The starting design is an antibody Fv modelled against a restriction endonuclease fold toxin 5 domain-containing protein from Burkholderiales. The structures and binding effects that follow, however plausible, are computed and have not been measured.

Target sequence: MSEEARAYQARVSGFPPGAEWNYAGVDFDGFRSSECLLLEAKARYDQFFDEFDVPEDWWKGDQPLMAEANRQSLAAQPMPPTQLHWYFMQPVSYSYFSRIFAAMRLPIQTYYYP

Starting design: VH: QVQLVQSGAEVKKPGESVKVSCKASGYTFEDRSLHWVRQAPGQGLEWMGWITPEKGKIQYNEKFKGRVTITADKSTSTAYMELSSLRSEDTAVYYCARFGVLGTYWGQGTTVTVSS VL: DIQMTQSPSSLSASVGDRVTITCKASQNDNKRRAWYQQKPGKAPKLLISSASILQSGVPSRFSGSGSGTDFTLTISSLQPEDFATYFCQQFYNKRITFGQGTKVEIK

The two are predicted to dock like this:
Amino acid sequence: MSEEARAYQARVSGFPPGAEWNYAGVDFDGFRSSECLLLEAKARYDQFFDEFDVPEDWWKGDQPLMAEANRQSLAAQPMPPTQLHWYFMQPVSYSYFSRIFAAMRLPIQTYYYP
Amino acid sequence: QVQLVQSGAEVKKPGESVKVSCKASGYTFEDRSLHWVRQAPGQGLEWMGWITPEKGKIQYNEKFKGRVTITADKSTSTAYMELSSLRSEDTAVYYCARFGVLGTYWGQGTTVTVSS
Amino acid sequence: DIQMTQSPSSLSASVGDRVTITCKASQNDNKRRAWYQQKPGKAPKLLISSASILQSGVPSRFSGSGSGTDFTLTISSLQPEDFATYFCQQFYNKRITFGQGTKVEIK
């Protein structure tokens, strides 16, 4: 994990850099108890997309990302009262994964947060 | 809302140059490639090239290489396409566009007429 | 250079007809294919991306498919507002190629 990714996770979560929250055996980037909110932060993912907004053919990181999204969705149940937010630093990856999460009906609210 | 607003129509003589601007709003200009496409009257779409403003990466259609210059000004979120040594067959509507599978946005088009 | 051939160049059809437009590209890359509709005096409008993904607000009578180097746009039941020119697009090797266009006219 890059230094930029650690800093972004800390900015989104309010946690010290590198700190995570384990919930039901699954790691999340953060938690806000007052909102029953579990958080995930994805920093600079647009570098893996080409000039036509398609993931580069050599990039395979989308598979573990989707596996993480599925694991977190299951671990966060029941929802309500729990909420699961994913924050994307960059716009292409935000739009790409937001569309997939919606199509798969994952219970994840996504945000573009640069 | 993503918007691409182009400069106004131009009338030119053969041998002159034209420079068309495209001001972007509603997204982070430097993060996305911007394309230029032209369409002669009654004809199809012809891709001219693209620029990625952050890194200054440029790709040209070889048909226009040597006559076309694509630039970008990050401080004003504006891209430019300059076509030199104009000929009558360069008469066309020139579009800027942001292409992508997540959405495609076109400028309104700039009519360039080349006549003696 | 990618070679791309769109057919037919024009067609005449009646309201209610099924219309199929085909592009043949020299490369097999469905992820980076698109279809556009253009009406006179207006910029093109994106209908289909990634060969088969229908854009928001586009009627369900429009569909796309791709197989190898061929990809198609189909209008299942032509409507009066569908009389327009249609273009395919392929992004490959950092370059864009458009098909020559298909003018769909009222019979």
């Amino acid at each position: 994990m890059s230094e930029e990714a650690r800093a972004y996770q800390a900015r989104v979560s309010g946690f010290p850099p590198g700190a995570e929250w384990n919930y039901a055996g699954v790691d999340f980037d953060g938690f806000r108890s007052s909102e029953c909110l579990l958080l995930e932060a994805k920093a600079r993912y647009d570098q893996f997309f080409d000039e036509f907004d398609v993931p580069e053919d050599w990039w395979k990181g989308d598979q573990p990302l989707m596996a993480e999204a599925n694991r977190q969705s299951l671990a966060a149940q029941p929802m309500p009262p729990t909420q699961l937010h994913w924050y994307f630093m960059q716009p292409v990856s935000y739009s790409y994964f937001s569309r997939i999460f919606a199509a798969m009906r994952l219970p994840i609210q996504t945000y573009y947060y640069p | 809302q993503v918007q691409l607003v182009q400069s106004g129509a131009e009338v030119k003589k053969p041998g002159e140059s034209v420079k068309v601007s495209c001001k972007a709003s509603g997204y982070t200009f430097e993060d996305r490639s911007l394309h230029w496409v032209r369409q002669a009257p009654g004809q199809g779409l012809e891709w001219m090239g693209w620029i990625t403003p952050e890194k200054g990466k440029i790709q040209y259609n070889e048909k226009f290489k040597g006559r076309v210059t694509i630039t970008a000004d990050k401080s004003t979120s504006t891209a430019y396409m300059e076509l030199s040594s104009l000929r009558s067959e360069d008469t066309a509507v020139y579009y800027c566009a942001r292409f992508g599978v997540l959405g495609t946005y076109w400028g309104q088009g700039t009519t360039v007429t080349v006549s003696s | 250079d990618i070679q791309m051939t769109q057919s037919p160049s024009s067609l005449s059809a009646s309201v209610g007809d099924r219309v199929t437009i085909t592009c043949k590209a020299s490369q097999n890359d469905n992820k980076r294919r698109a279809w556009y509709q253009q009406k006179p005096g207006k910029a093109p409008k994106l209908l289909i991306s990634s060969a088969s993904i229908l854009q928001s607000g586009v009627p369900s009578r429009f569909s796309g498919s791709g197989s190898g180097t061929d990809f198609t746009l189909t209008i299942s039941s032509l409507q009066p507002e569908d009389f327009a020119t249609y273009f395919c697009q392929q992004f490959y090797n950092k370059r864009i190629t458009f098909g020559q266009g298909t003018k769909v006219e009222i019979k």

Numbering runs sequentially along each chain. Binder residues are marked VH or VL, and all others belong to the target.

The Fv sits over an acidic loop running from Asp50 to Asp57. VH Phe99 and Val101, with VL Arg32, Gln89, Phe91 and Ile96, surround the loop's Phe52. Salt bridges join VH Arg32 to Asp53, VL Lys31 to Asp57, VL Arg32 to Asp50 and Asp57, and VL Lys94 to Glu51 and Glu56. VH Leu102 reaches a neighbouring helix at Ser95, Tyr96 and Arg99. This design is our first running best.

Assuming the VH Arg32Pro variant were built, would it beat the running best at binding the target?

Prediction: Probably not; it would fall far short. The arginine pairs with Asp53 and rests against Val92, whereas the proline variant cannot be placed reliably on the target. Proline restricts the backbone and lacks an amide hydrogen, so it may distort CDR-H1.

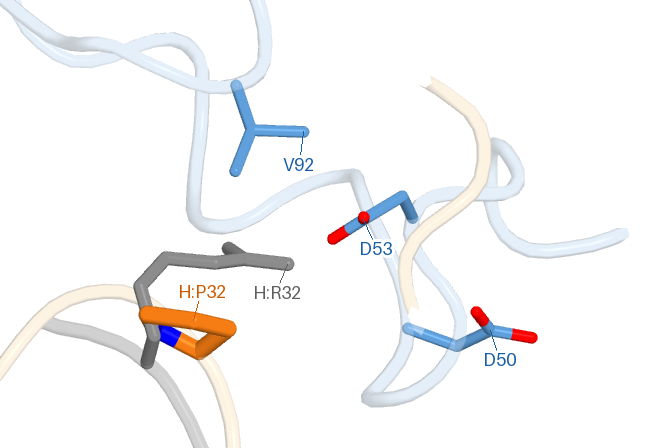
VH Arg32Pro is overlaid on the earlier pose near Asp50, Asp53 and Val92, with the old side chain gray, the new one orange and target residues blue. Each close-up shows one of several predicted models, with close polar atoms joined by dashes; the text goes by what most predictions agree on, which may be fewer bonds.

What consequence would you predict for target engagement from VH Arg32Met with VL Lys94Glu?

Prediction: Probably little change. The methionine holds no lasting contact, and the glutamate trades two salt bridges for a like charge near Glu51. New contacts may compensate: VH Thr28 hydrogen-bonds to Tyr112, VH Asp31 meets Pro91, and VH Glu54 pairs with Arg44. We keep neither substitution.

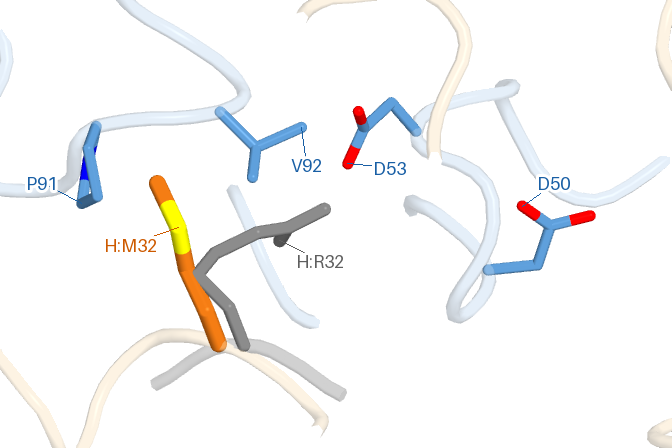
VH Arg32Met is shown with Asp50, Asp53, Pro91 and Val92.

What's the effect of VH Trp50Tyr with VL Arg32Ile on binding?

Prediction: Negative. The tryptophan lies against Glu51. The arginine, besides making two salt bridges, touches Phe52 and Val54 and hydrogen-bonds to the Pro55 backbone. The variant has no dependable pose. Isoleucine cannot replace those polar bonds, a plausible cause, although the two substitutions cannot be separated.

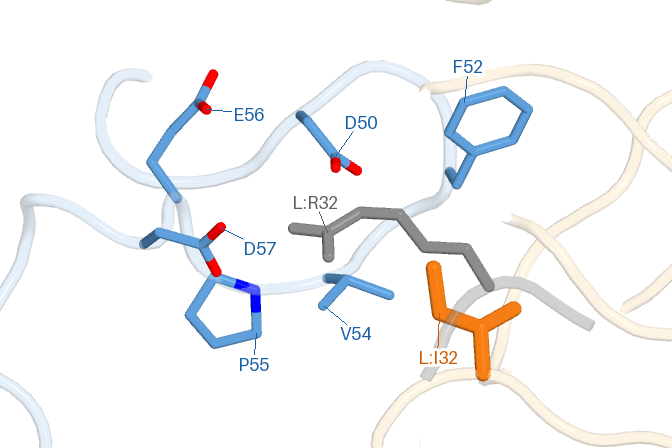
VL Arg32Ile is shown with Asp50, Phe52, Val54, Pro55 and Asp57.

Would you be so kind as to tell me whether VH Gly100Tyr binds more tightly or more loosely than the running best?

Prediction: More loosely. The glycine only grazes Phe52 and Asp53, and with tyrosine the pose becomes uncertain. There may be no room for a ring, or CDR-H3 may need glycine's flexibility.

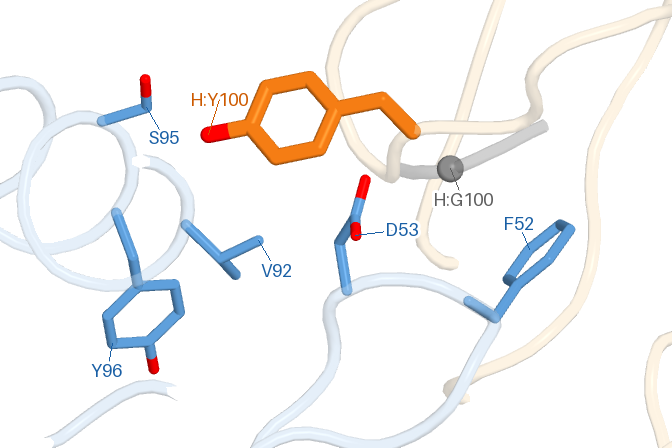
VH Gly100Tyr is overlaid on the earlier pose near Phe52, Asp53, Val92, Ser95 and Tyr96.

Is VH Glu30Thr predicted to strengthen or weaken binding?

Prediction: Neither; it stays about the same. Neither side chain keeps hold of the target, so this CDR-H1 position seems peripheral. The running best stands.

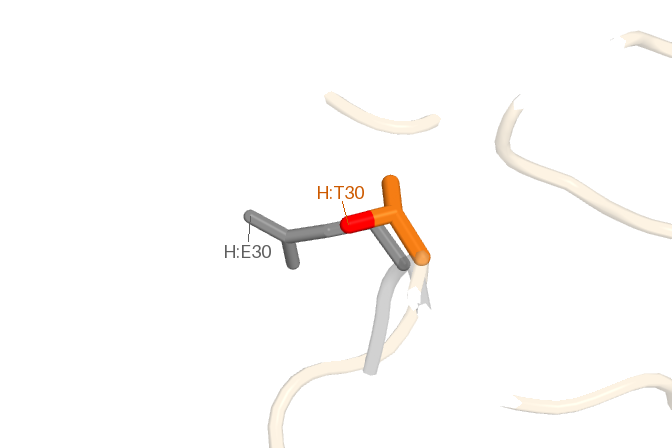
VH Glu30Thr is shown, with no target residue near enough to draw.

If we built VH Leu102Phe with VL Phe91Tyr, would it beat the running best?

Prediction: Probably not; it would fall short. The leucine lies against Asp53 and the helix, while VL Phe91 touches Glu51 and Phe52. Both substitutions add bulk at occupied positions, but without a trustworthy pose we cannot say which matters.

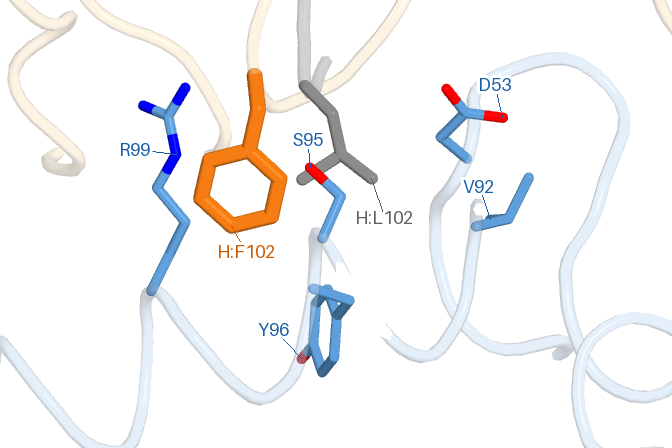
VH Leu102Phe is shown with Asp53, Val92, Ser95, Tyr96 and Arg99.

What would you expect VH Thr52Arg to do to target engagement?

Prediction: Probably strengthen it. The short threonine in CDR-H2 scarcely reaches Glu51. Arginine forms a salt bridge with it and hydrogen-bonds to the Phe49 backbone. A long, positive hydrogen-bond donor appears well matched to this acidic loop, and the design becomes the running best.

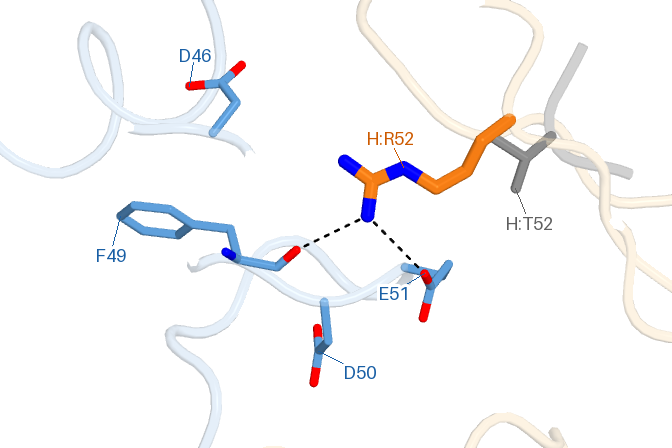
VH Thr52Arg is shown with Asp46, Phe49, Asp50 and Glu51.

In a word or two, how does VH Arg32Tyr with VH Lys57Glu affect binding?

Prediction: Strongly positive. Tyrosine gives up the Asp53 salt bridge but hydrogen-bonds to Asp46 and packs against Asp46, Pro91 and Val92. The lysine has no stable contact, and its replacement puts a negative charge near Glu51. VH Lys55 also gains a hydrogen bond to the Gln47 backbone. Tyrosine looks the likelier contributor, though this pair alone cannot establish that. Both substitutions enter the running best.

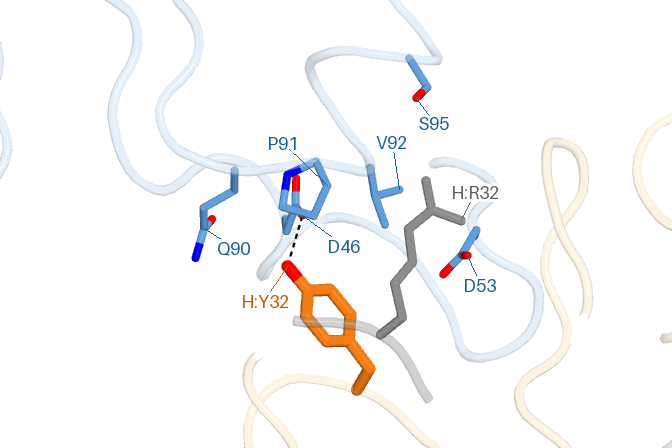
VH Arg32Tyr is shown with Asp46, Asp53, Pro91 and Val92.

Could you tell me whether VH Leu102Phe, on its own, binds more tightly or more loosely than the running best?

Prediction: More tightly. The leucine now touches Ser95 and Arg99. Phenylalanine meets Ser95 and Tyr96, and VH Val101 gains contact with Asp53. An aromatic ring plausibly fits better beside Tyr96, and we carry it forward. The earlier setback may therefore reflect VL Phe91Tyr, although the background has changed too.

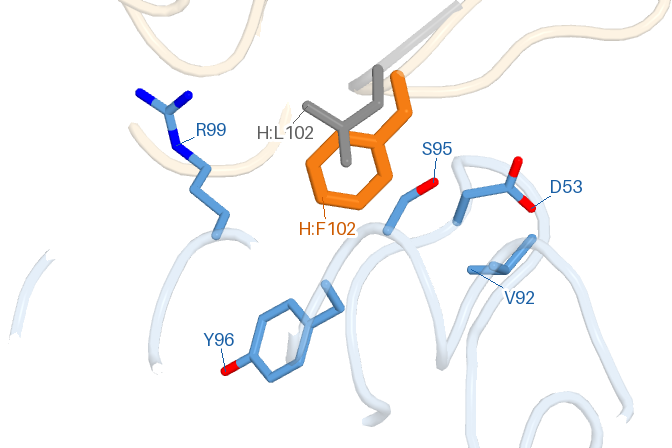
VH Leu102Phe is shown with Asp53, Val92, Ser95, Tyr96 and Arg99.

Is VH Glu54Tyr with VL Phe91Ser predicted to strengthen or weaken binding?

Prediction: To weaken it greatly. VH position 54 makes no persistent contact with either side chain. At VL position 91, a ring spanning Asp50, Glu51 and Phe52 gives way to a serine that hydrogen-bonds to Glu51 and still touches Phe52. VH His35 gains contact with Glu51, but VH Ser33 loses its hydrogen bond to the Glu51 backbone. VH Arg52 loses both its packing against Glu51 and a bond it has been making to the Asp46 backbone. Either substitution could be responsible.

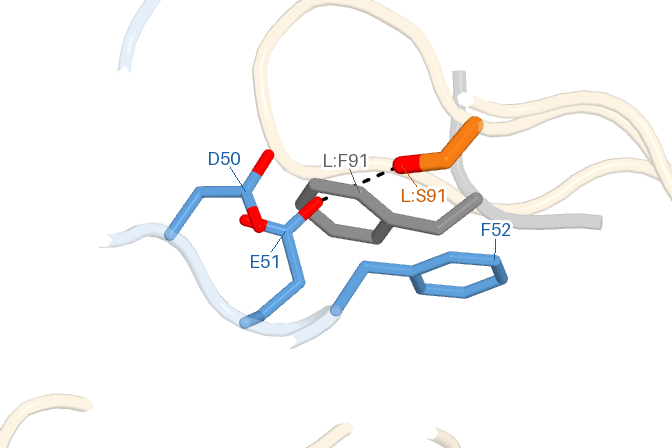
VL Phe91Ser is shown with Asp50, Glu51 and Phe52.

Suppose we built VH Tyr32Arg: would it beat the running best?

Prediction: Probably not, and by a wide margin. Arginine recovers the Asp53 salt bridge, bonds to the Asp50 backbone and still touches Val92, but it leaves Asp46 and Pro91. The hydrogen bonds from VH Ser33 and His35 to the Glu51 backbone disappear, as does that from VH Arg52 to Asp46. This reversal isolates the tyrosine's value and suggests that it helps seat its neighbours.

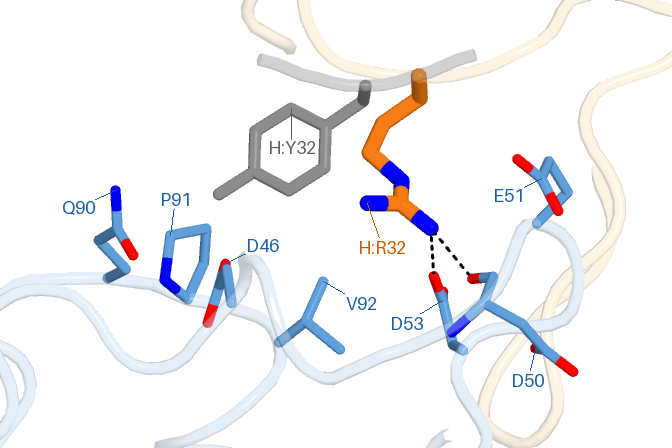
VH Tyr32Arg is shown with Asp46, Asp50, Asp53, Pro91 and Val92.

What do you predict for target engagement after VH Asp31Trp?

Prediction: Probably much weaker engagement. The aspartate forms a salt bridge with Arg44, whereas tryptophan only rests against Arg44 and Gln90. VH Glu54 takes up the pairing with Arg44, and VL Lys94 packs against Glu51, yet VH Arg52 and Lys55 lose their bonds to the Asp46 and Gln47 backbone. The bulky ring may displace this edge of the interface.

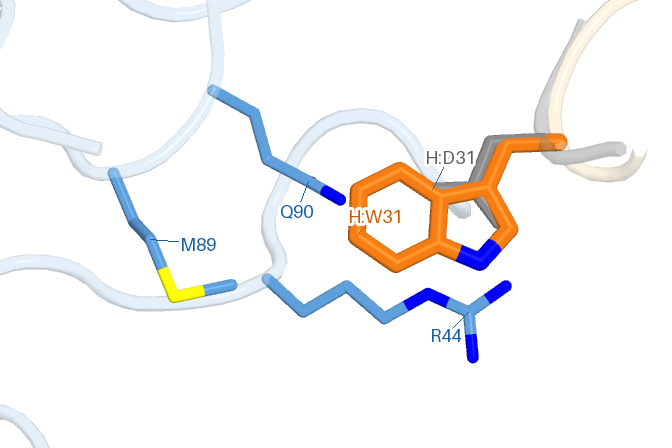
VH Asp31Trp is shown with Arg44, Met89 and Gln90.

Briefly, what's the effect of VH Glu54Tyr with VH Val101Ile on binding?

Prediction: Strongly negative. VH position 54 again stays clear of the target. The valine makes a backbone-to-backbone hydrogen bond with Phe52 and touches Phe52, Asp53 and Val54, while isoleucine touches only Val54 and Tyr96. VH His35 loses its bond to Glu51, and VH Arg52 its bond to Asp46 and its packing against Glu51. The larger side chain may shift CDR-H3, but the accompanying tyrosine clouds that inference.

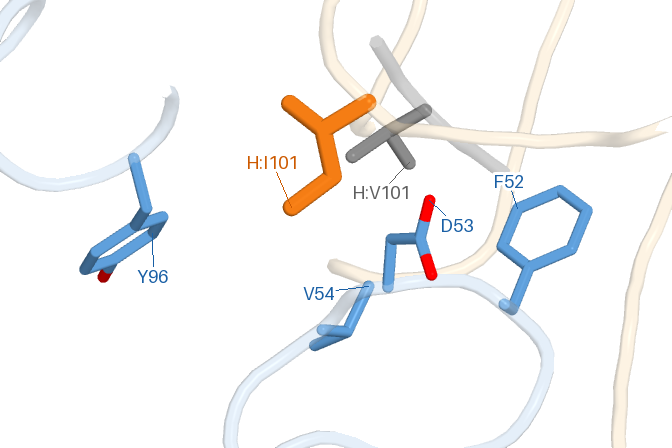
VH Val101Ile is shown with Phe52, Asp53, Val54 and Tyr96.

Would you kindly tell me whether VH Glu54Tyr alone binds more tightly or more loosely than the running best?

Prediction: Far more loosely. The glutamate has no consistent contact, yet the tyrosine variant yields no reliable pose, so the contacts do not explain the result. This substitution could account for both earlier setbacks that include it, leaving the effects of VL Phe91Ser and VH Val101Ile unresolved.

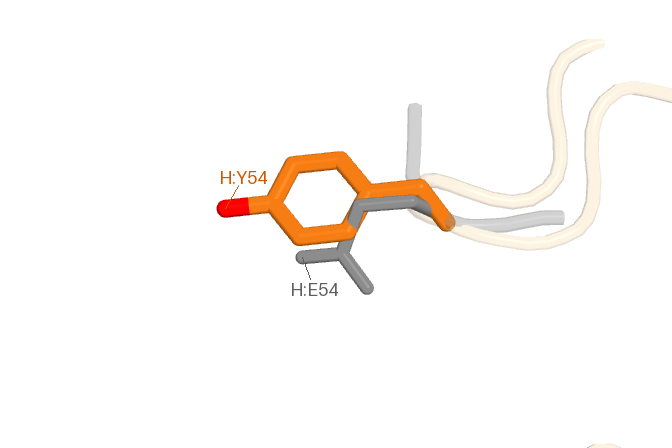
VH Glu54Tyr is overlaid on the earlier pose, with no target residue near enough to draw.

Is VH Phe99Leu predicted to strengthen or weaken binding?

Prediction: Neither; it remains about level. Leucine packs against Phe52 as phenylalanine does, suggesting that a nonaromatic hydrophobe suffices. Elsewhere, VH Asp31 meets Pro91 and VH Glu54 pairs with Arg44, while VH Tyr32 leaves Asp46, VH Ser33 loses its bond to Glu51, and VL Asp29 approaches the like-charged Asp57. We retain phenylalanine.

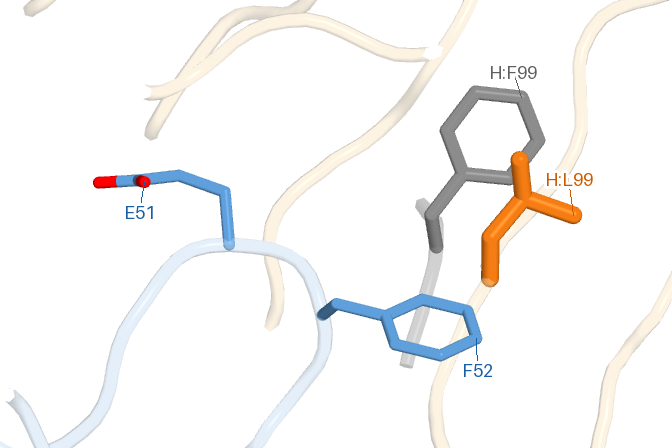
VH Phe99Leu is shown with Glu51 and Phe52.

Assuming VL Ile96Ser were built, would it beat the running best?

Prediction: Probably not; it would trail far behind. The isoleucine no longer touches the target consistently, while serine does contact Phe52. However, VH Ser33 loses its bond to Glu51, and VH Arg52 its bond to Asp46 and its packing against Glu51. Isoleucine may support the site from beneath, where VH and VL meet.

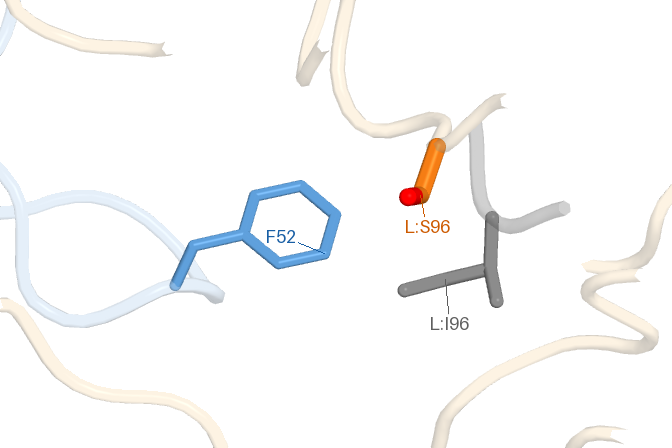
VL Ile96Ser is shown with Phe52.

The best design overall carries VH Arg32Tyr, Thr52Arg, Lys57Glu and Leu102Phe. It has a confidently modelled interface and is predicted to bind far better than the starting design.

Final design: VH: QVQLVQSGAEVKKPGESVKVSCKASGYTFEDYSLHWVRQAPGQGLEWMGWIRPEKGEIQYNEKFKGRVTITADKSTSTAYMELSSLRSEDTAVYYCARFGVFGTYWGQGTTVTVSS VL: DIQMTQSPSSLSASVGDRVTITCKASQNDNKRRAWYQQKPGKAPKLLISSASILQSGVPSRFSGSGSGTDFTLTISSLQPEDFATYFCQQFYNKRITFGQGTKVEIK

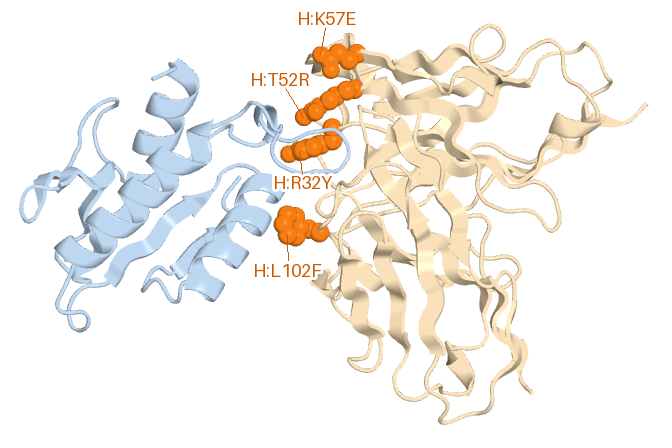
The final complex shows the target in pale blue and the binder in pale orange, with side chains that differ from the start as orange spheres.

So what does this target want from a binder? The predictions favor a hydrophobic pocket around Phe52, lined by VH Phe99 (or leucine), VH Val101 and VL Phe91, with positive charges along the acidic loop. VH Arg52 and VL Lys94 meet Glu51, VH Arg98 meets Asp53, and VL Lys31 and Arg32 meet Asp57. Positive charge is not preferred everywhere: tyrosine suits VH position 32, where it spans Asp46, Pro91 and Val92, and aspartate suits VH position 31, opposite Arg44. Against Ser95 and Tyr96, phenylalanine is favored at VH position 102.

The predictions argue against proline at VH position 32, tryptophan at VH position 31, tyrosine at VH positions 54 and 100, and serine at VL position 96. Those last three positions show that a residue with little direct contact can still matter to predicted binding.